The starting design is a 72-residue minibinder modelled against an XRE family transcriptional regulator from Aerococcus, possibly a single domain of that protein.

Target sequence: MFPEILKSYRKSRGLTQKELANRLHVSQPTIGSWEVGRTEPNQEMQKKIADFFGISVNTLLGVDDNDSVDLKVLLKNSSMTYGGKEISDHDLKVLEGIVESLLGGDEGGDR

Starting design: SEEALAREYKDESEYLFKALKKKVKKNPEDKKLQALVKEAEALLKKIEASGDVAKYEEALASIDEKISDALD

Modelled complex:
């Protein structure tokens, strides 16, 4: 849930609670209280946190039912397997490049 | 304000310390948790004696993060 998700993303960036607090312009006790579930950020702060980590607010809050996952974040932050076999770092980079090429190929296509 | 920040540190540390003691009760053989309780108690005692939370802000930030990690 949110407290565990927040702590996980903070640690994956190699940040202390104080360093994250400085980046988000809050106090270190505020980060600490969020990570143990004593308090929760308001909607505005939730958007700031999500933007900082490059994820959606729903992903941050753990309210997604896992219908979608940010593949870029997943590829950088976890070990992945396919068919029970571990995917090497080299193959992950190739896969990332293919995905970026497919998505980035939408040049000038505005919605 | 400095007074509001000091209160935030005090409130968070008291919450974390209470949670840590509960975890120690569930894990009585974990010497790492026991040592952390002792460290937190010593720091809080120093703060109460001085009456100056702001003086110990850096120590509070350090112990609070250690406790938060231990509560995983």
């Amino acid at each position: 849930m949110f407290p565990e998700i927040l702590k996980s993303y903070r640690k994956s960036r190699g940040l202390t609670q104080k360093e994250l607090a400085n980046r988000l312009h809050v106090s270190q006790p505020t980060i600490g209280s969020w990570e143990v579930g004593r308090t929760e950020p308001n909607q505005e702060m939730q958007k700031k946190i999500a933007d900082f980590f490059g994820i959606s607010v729903n992903t941050l809050l753990g309210v997604d039912d896992n219908d979608s996952v940010d593949l870029k974040v997943l590829l950088k932050n976890s070990s992945m397997t396919y068919g029970g076999k571990e995917i090497s770092d080299h193959d992950l980079k190739v896969l990332e490049g293919i995905v970026e090429s497919l998505l980035g190929g939408d040049e000038g296509g505005d919605r | 304000s400095e007074e509001a920040l000091a209160r935030e540190y005090k409130d968070e540390s008291e919450y974390l310390f209470k949670a840590l003691k509960k975890k120690v009760k569930k894990n009585p053989e974990d010497k790492k948790l026991q040592a952390l309780v002792k460290e937190a108690e010593a720091l809080l005692k120093k703060i109460e004696a001085s009456g100056d939370v702001a003086k110990y802000e850096e120590a509070l930030a350090s112990i609070d993060e250690k406790i938060s990690d231990a509560l995983d």

The binder rests on the target through its first and third helices. From helix 1, Glu8, Tyr9, Glu12 and Tyr15 cover a stretch of the target running from Ser27 to Arg38. From helix 3, Ala61 lies against the target's Gln28, while Glu65 meets its Thr16 and Gln17 and forms a salt bridge with its Arg10. Near the binder's C-terminus, Ser68, Asp69 and Asp72 make polar contacts with the target's Lys7 and Lys11.

All structures and changes in binding described here come from computation, and none has been checked by experiment. Each variant is made from, and compared with, the best design so far, called the baseline. Edits always refer to the binder.

## Variant 1: E8F

Glu8 hydrogen-bonds to the target's Ser27 and lies against its Pro29. Against the target, the E8F variant is predicted to perform worse than the baseline. No reliable bound structure emerges. Phenylalanine could cover a proline ring but cannot accept the serine's hydrogen bond, which may account for the loss.

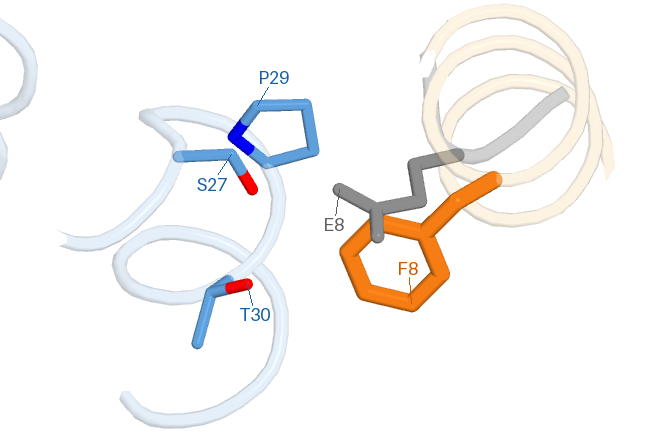
E8F beside the target's Ser27, Pro29 and Thr30, with the old side chain in gray, the new one in orange and target residues in blue. The close-ups each come from a single predicted structure, whose polar contacts are dashed; the text counts only contacts that most of the models share.

## Variant 2: L16Q

The binder's Leu16 only grazes the target's Val36. The computed comparison places L16Q level with the baseline. Gln16 settles against Val36, while Glu12 loses touch with the target's Gly32. These small changes may offset each other, and leucine is retained.

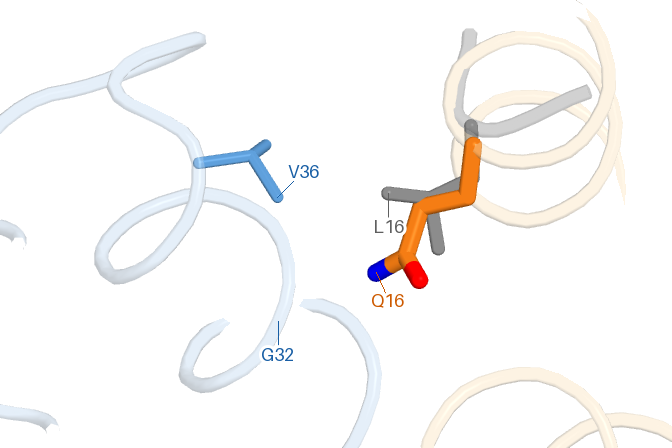
L16Q with the target's Gly32 and Val36.

## Variant 3: Y9L

Tyr9 rests on the target's Gln28 and Pro29. The Y9L variant is dropped, as it is expected to bind less well. Its placement on the target is uncertain. Aromatic rings stack well against proline, and the shorter, branched leucine probably cannot supply the same flat surface.

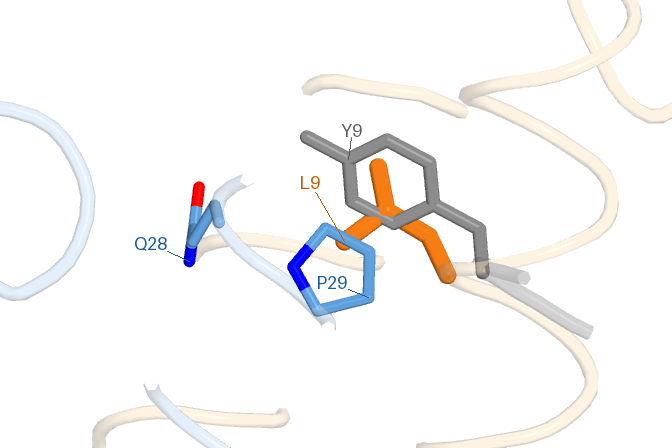
Y9L with the target's Gln28 and Pro29.

## Variant 4: K10Y

Lys10, in helix 1 of the binder, has no persistent contact with the target. With K10Y in place, modelled engagement of the target is poorer than for the baseline. The variant finds no dependable binding position, and the contacts do not explain why.

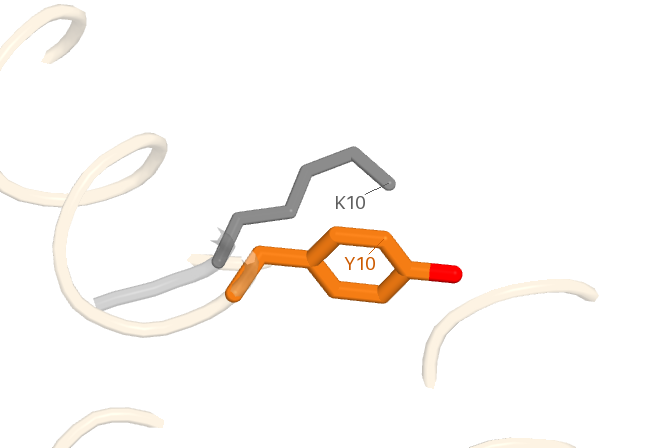
K10Y, with no target residue near enough to be drawn.

## Variant 5: E12K

Glu12 lies across the target's Pro29, Gly32 and Ser33, hydrogen-bonds to the Ser33 backbone and forms a salt bridge with Arg38. The E12K variant is predicted to fare worse against the target than the baseline. The complex cannot be modelled with confidence. Reversing the charge would put a cation near Arg38, so repulsion is a plausible cause.

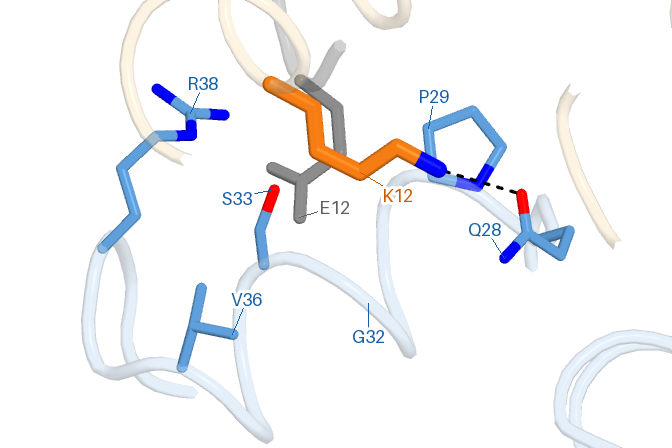
E12K with the target's Pro29, Gly32, Ser33 and Arg38 among the surrounding residues.

## Variant 6: L16Y

This edit puts tyrosine in place of Leu16, which makes only glancing contact with the target's Val36. The calculation ranks L16Y above the baseline, and it is carried forward. Tyr16 covers the target's Gly32 and Val36 and hydrogen-bonds to Gln17 and the Gly32 backbone. Glycine leaves the target's helix surface exposed, which probably suits a broad ring tipped with a hydroxyl.

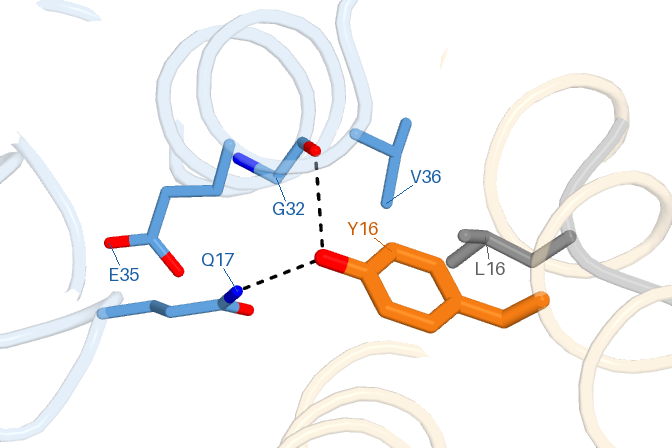
L16Y with the target's Gln17, Gly32, Glu35 and Val36.

## Variant 7: L71A

Leu71, at the end of helix 3, makes no lasting contact with the target. The L71A variant is set aside, with weaker predicted binding than the baseline. No trustworthy complex is obtained. Target contacts offer no explanation, though the leucine may support the binder's own helical packing.

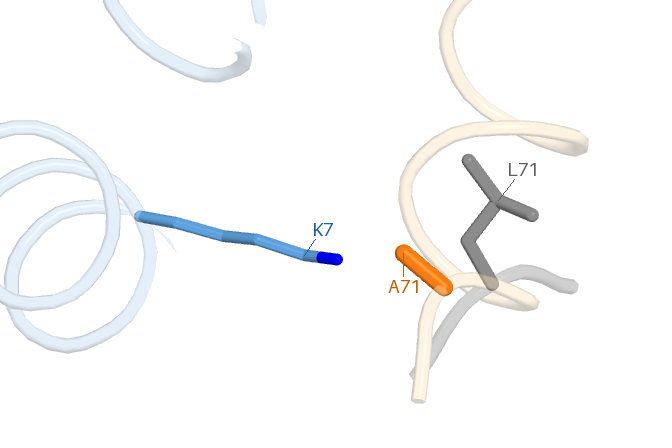
L71A near the target's Lys7.

## Variant 8: A61G

Ala61 sits against the target's Gln28. With A61G in place, the target is predicted to be engaged better, and the edit joins L16Y in the baseline. The backbone of Gly61 now hydrogen-bonds to Gln28, and the binder's Glu65 gains hydrogen bonds to Gln28 and the backbone of the target's Lys18. Glycine usually costs helix stability, but removing the methyl group seems to let helix 3 fit more closely here.

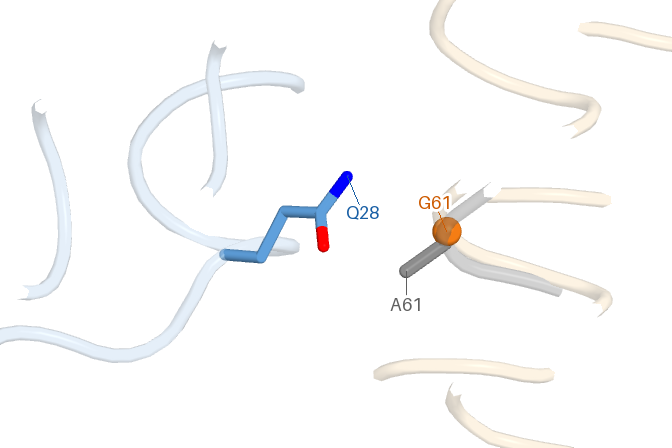
A61G with the target's Gln28.

## Variant 9: D72W

In the current baseline, the terminal Asp72 forms salt bridges with the target's Lys7 and Lys11. Against the target, the D72W variant performs worse in the model and is not kept. Trp72 lies against the target's Val36 instead, and the binder's Glu58 gains a salt bridge with the target's Lys18. These additions apparently do not repay the loss of an acidic side chain beside the lysines.

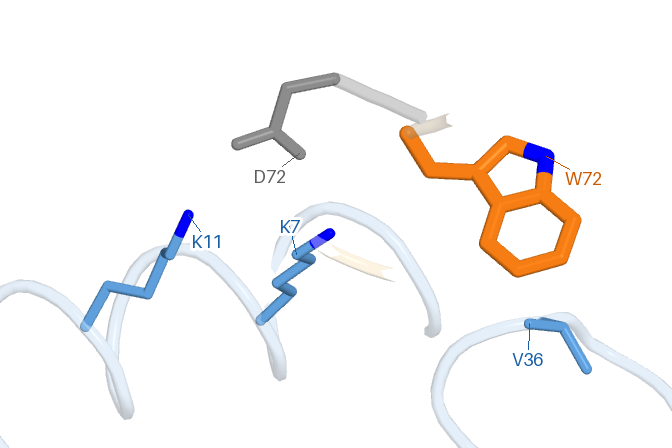
D72W with the target's Lys7, Lys11 and Val36.

## Variant 10: Y15Q

Tyr15 leans on the target's Val36 and Arg38. The computed ranking puts Y15Q far below the baseline. The variant has no well-defined position on the target. An aromatic ring can cover both a valine and the flat face of an arginine, a role that the narrower, more polar glutamine is unlikely to fill.

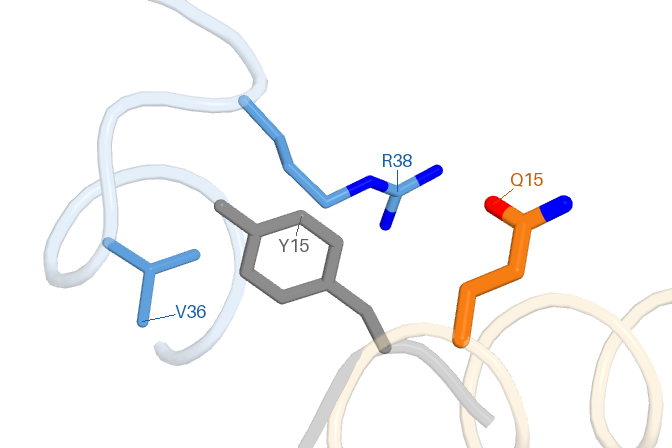
Y15Q, overlaid on the earlier design's pose, with the target's Val36 and Arg38.

## Variant 11: E65S

Glu65 lies along the target's Thr16 and Gln17 and hydrogen-bonds to Gln28 and the backbone of Gln17 and Lys18. The E65S variant is discarded, since its predicted binding is far weaker. Ser65 only brushes Gln17 and Gln28, and the hydrogen bonds are gone. Serine is polar, but it appears too short to reach these partners.

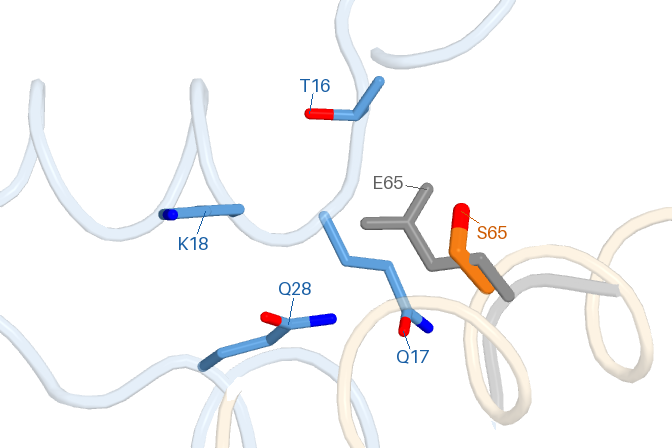
E65S with the target's Thr16, Gln17, Lys18 and Gln28.

## Variant 12: Y16R

The binder's Tyr16 covers the target's Gly32 and Val36, with hydrogen bonds to Gln17 and the Gly32 backbone. With Y16R in place, computed engagement is far poorer than for the baseline. No convincing complex forms in the model. Arginine is long and can donate hydrogen bonds, but it probably fits less well than the ring and brings a charge to a patch that accommodates neutral leucine, glutamine and tyrosine.

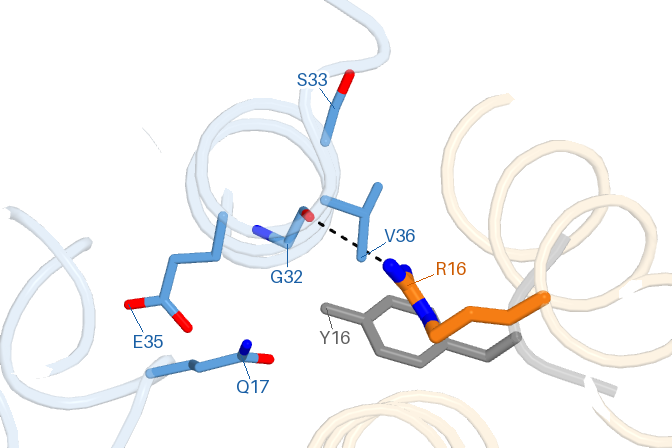
Y16R with the target's Gln17, Gly32, Ser33, Glu35 and Val36.

## Variant 13: Y9W

In this baseline, Tyr9 rests on the target's Pro29. The Y9W variant is predicted to perform far worse against the target. Trp9 touches both Gln28 and Pro29, and the binder's Leu5 also reaches Pro29. However, Glu12 loses its salt bridge with the target's Arg38, and Gly61 and Glu65 lose their hydrogen bonds to Gln28 and the Lys18 backbone, respectively. The larger ring seems to shift both helices, so with Y9L it suggests a site suited to tyrosine's size and shape.

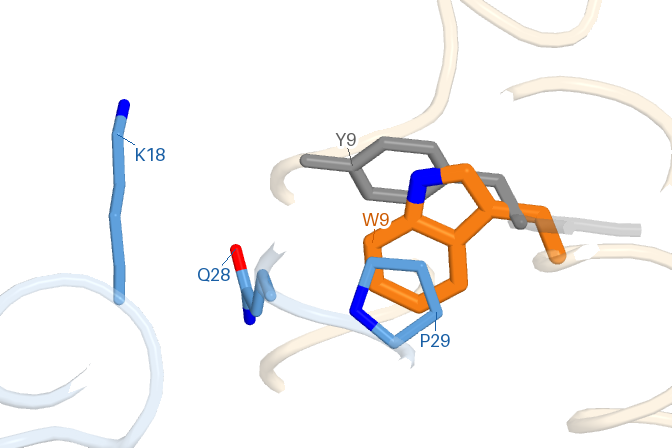
Y9W with the target's Lys18, Gln28 and Pro29.

## Variant 14: E12L

Leucine replaces Glu12, which spans the target's Pro29, Gly32 and Ser33 and makes polar contacts with the Ser33 backbone and Arg38. The prediction places E12L far beneath the baseline. Its bound arrangement remains unresolved. Leucine gives up the polar contacts, and its branched end may fit too poorly against this shallow surface to compensate.

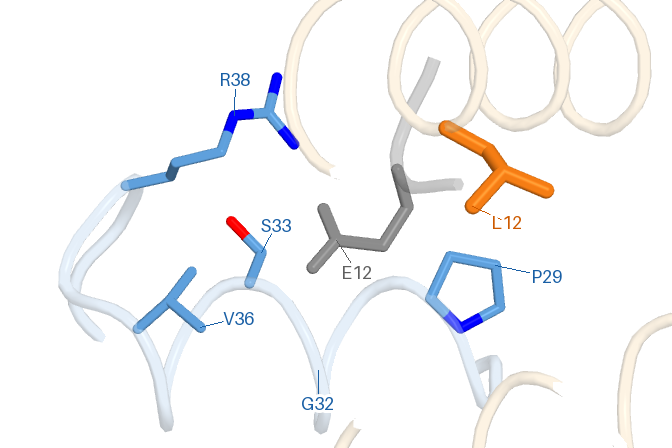
E12L, overlaid on the earlier design's pose, with the target's Pro29, Gly32, Ser33, Val36 and Arg38.

## Variant 15: E8Y

Glu8 still hydrogen-bonds to the target's Ser27 and touches Pro29. The E8Y variant is rejected, with far weaker binding expected. As with phenylalanine, no reliable structure results. Tyrosine's hydroxyl does not rescue the ring, which suggests that the site favors glutamate's carboxylate or its slimmer shape.

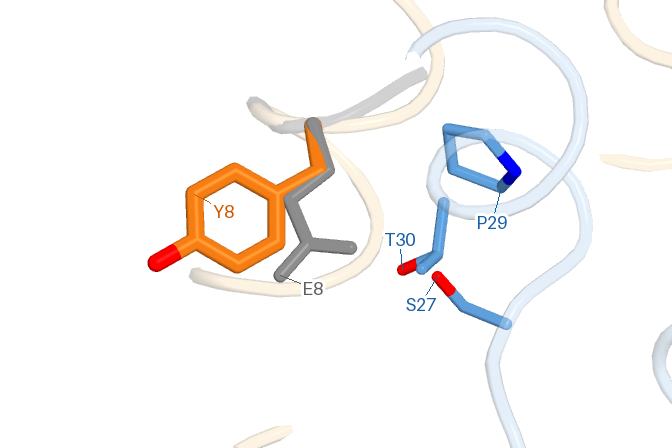
E8Y with the target's Ser27, Pro29 and Thr30.

## Variant 16: E65K

Glu65 touches the target's Thr16 and accepts hydrogen bonds from Gln28 and the backbone of Gln17 and Lys18. With E65K in place, the target is engaged far less well in the prediction. The variant cannot be placed with any certainty. Lysine has the length that serine lacks, but it cannot accept hydrogen bonds from backbone amides, and the target's nearby basic residues may repel it.

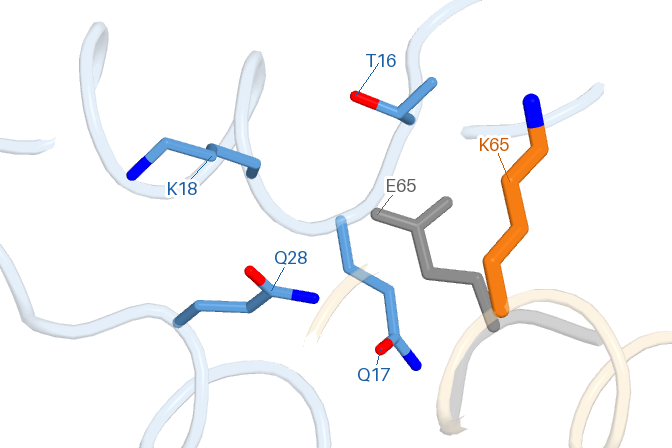
E65K, overlaid on the earlier design's pose, with the target's Thr16, Gln17, Lys18 and Gln28.

## Variant 17: D69S

Asp69 forms a salt bridge with the target's Lys11. Against the target, the D69S variant is computed to perform on par with the baseline, which stays unchanged. Ser69 makes no stable target contact. The salt bridge therefore seems to contribute little, perhaps because the binder's Asp72 also pairs with Lys11 in the baseline.

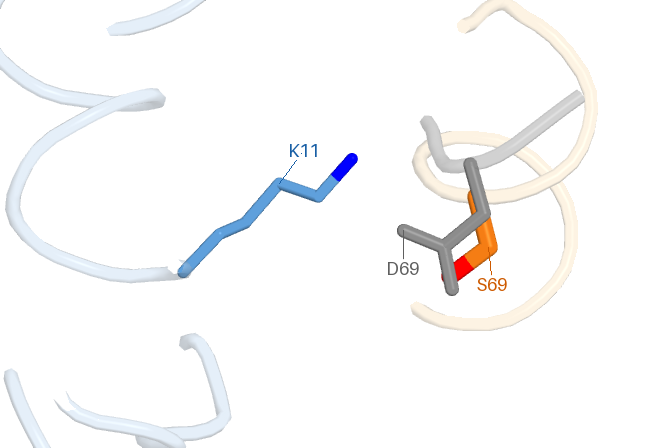
D69S with the target's Lys11.

## Variant 18: E12M

Methionine replaces Glu12, the residue that lies over the target's Pro29, Gly32 and Ser33 and bonds to the Ser33 backbone and Arg38. The computed comparison puts E12M far above the baseline, and the edit is adopted.

Met12 keeps the packing against Pro29, Gly32 and Ser33 without either polar contact, and the binder's Tyr16 loses its hydrogen bond to the Gly32 backbone. A list of contacts thus cannot explain the gain. Methionine may follow the surface as glutamate does while avoiding the cost of burying a charge. That would fit the other variants here, since lysine is unbranched but charged and leucine is nonpolar but branched.

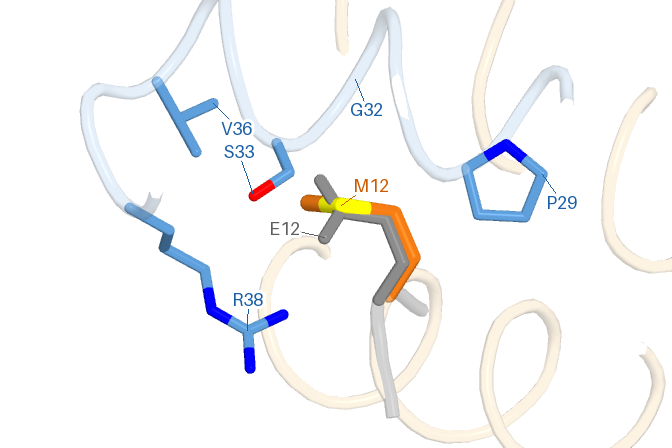
E12M with the target's Pro29, Gly32, Ser33, Val36 and Arg38.

## Variant 19: E65A

Glu65 retains its contact with the target's Thr16 and its hydrogen bonds to Gln28 and the backbone of Gln17 and Lys18. The E65A variant is dropped, as it is predicted to bind far more weakly. No credible bound structure is found. Alanine favors helices but offers neither reach nor an acceptor, so the result agrees with serine and lysine in pointing to a need for both.

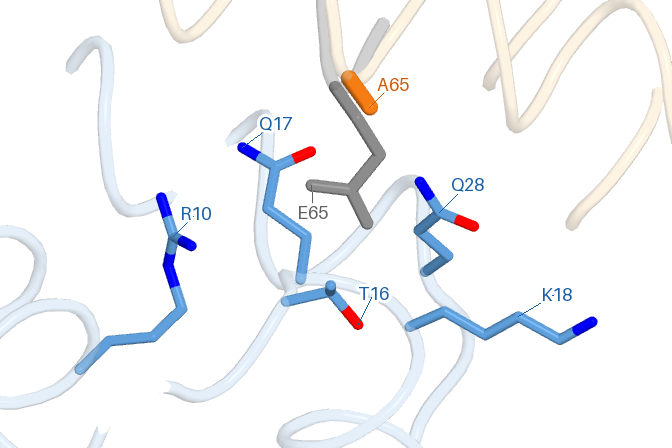
E65A, overlaid on the earlier design's pose, with the target's Arg10, Thr16, Gln17, Lys18 and Gln28.

## The final design and what the target favors

The best design overall is E12M/L16Y/A61G. It is predicted to bind far better than the starting design, and its interface is modelled with confidence.

Final design: SEEALAREYKDMSEYYFKALKKKVKKNPEDKKLQALVKEAEALLKKIEASGDVAKYEEALGSIDEKISDALD

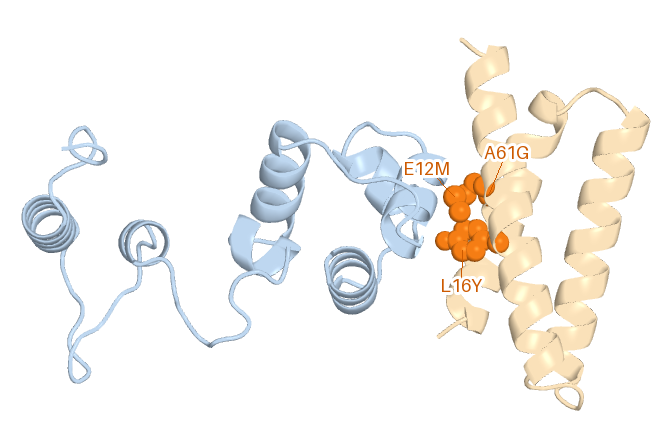
The final complex, with the target in pale blue, the binder in pale orange and the side chains that differ from the start as orange spheres.

On helix 1, the predictions favor well-fitted, uncharged side chains over the target's surface from Pro29 to Val36. Position 12 does best with flexible, unbranched methionine, even at the cost of a salt bridge. Tyrosine is preferred at position 9 against Pro29, at 15 against Val36 and Arg38, and at 16, where it covers Gly32 and Val36 and hydrogen-bonds to Gln17. At the edge of this patch, position 8 favors glutamate beside Ser27.

On helix 3 and the terminus, the predictions favor a close, polar fit. Glycine at 61 leaves room for the target's Gln28, and glutamate at 65 reaches that residue and the backbone of Gln17 and Lys18. Asp72 pairs with the target's Lys7 and Lys11, whereas the charge at 69 appears dispensable. Ser68 also bonds to Lys7, although it is not varied.

The models argue against positive charge at binder positions 12, 16 and 65, aromatic rings at 8, tryptophan at 9 or 72, leucine at 9 or 12, glutamine at 15 and short side chains at 65. They also favor keeping the binder's Lys10 and Leu71, so a residue without steady target contact should not be assumed free to change.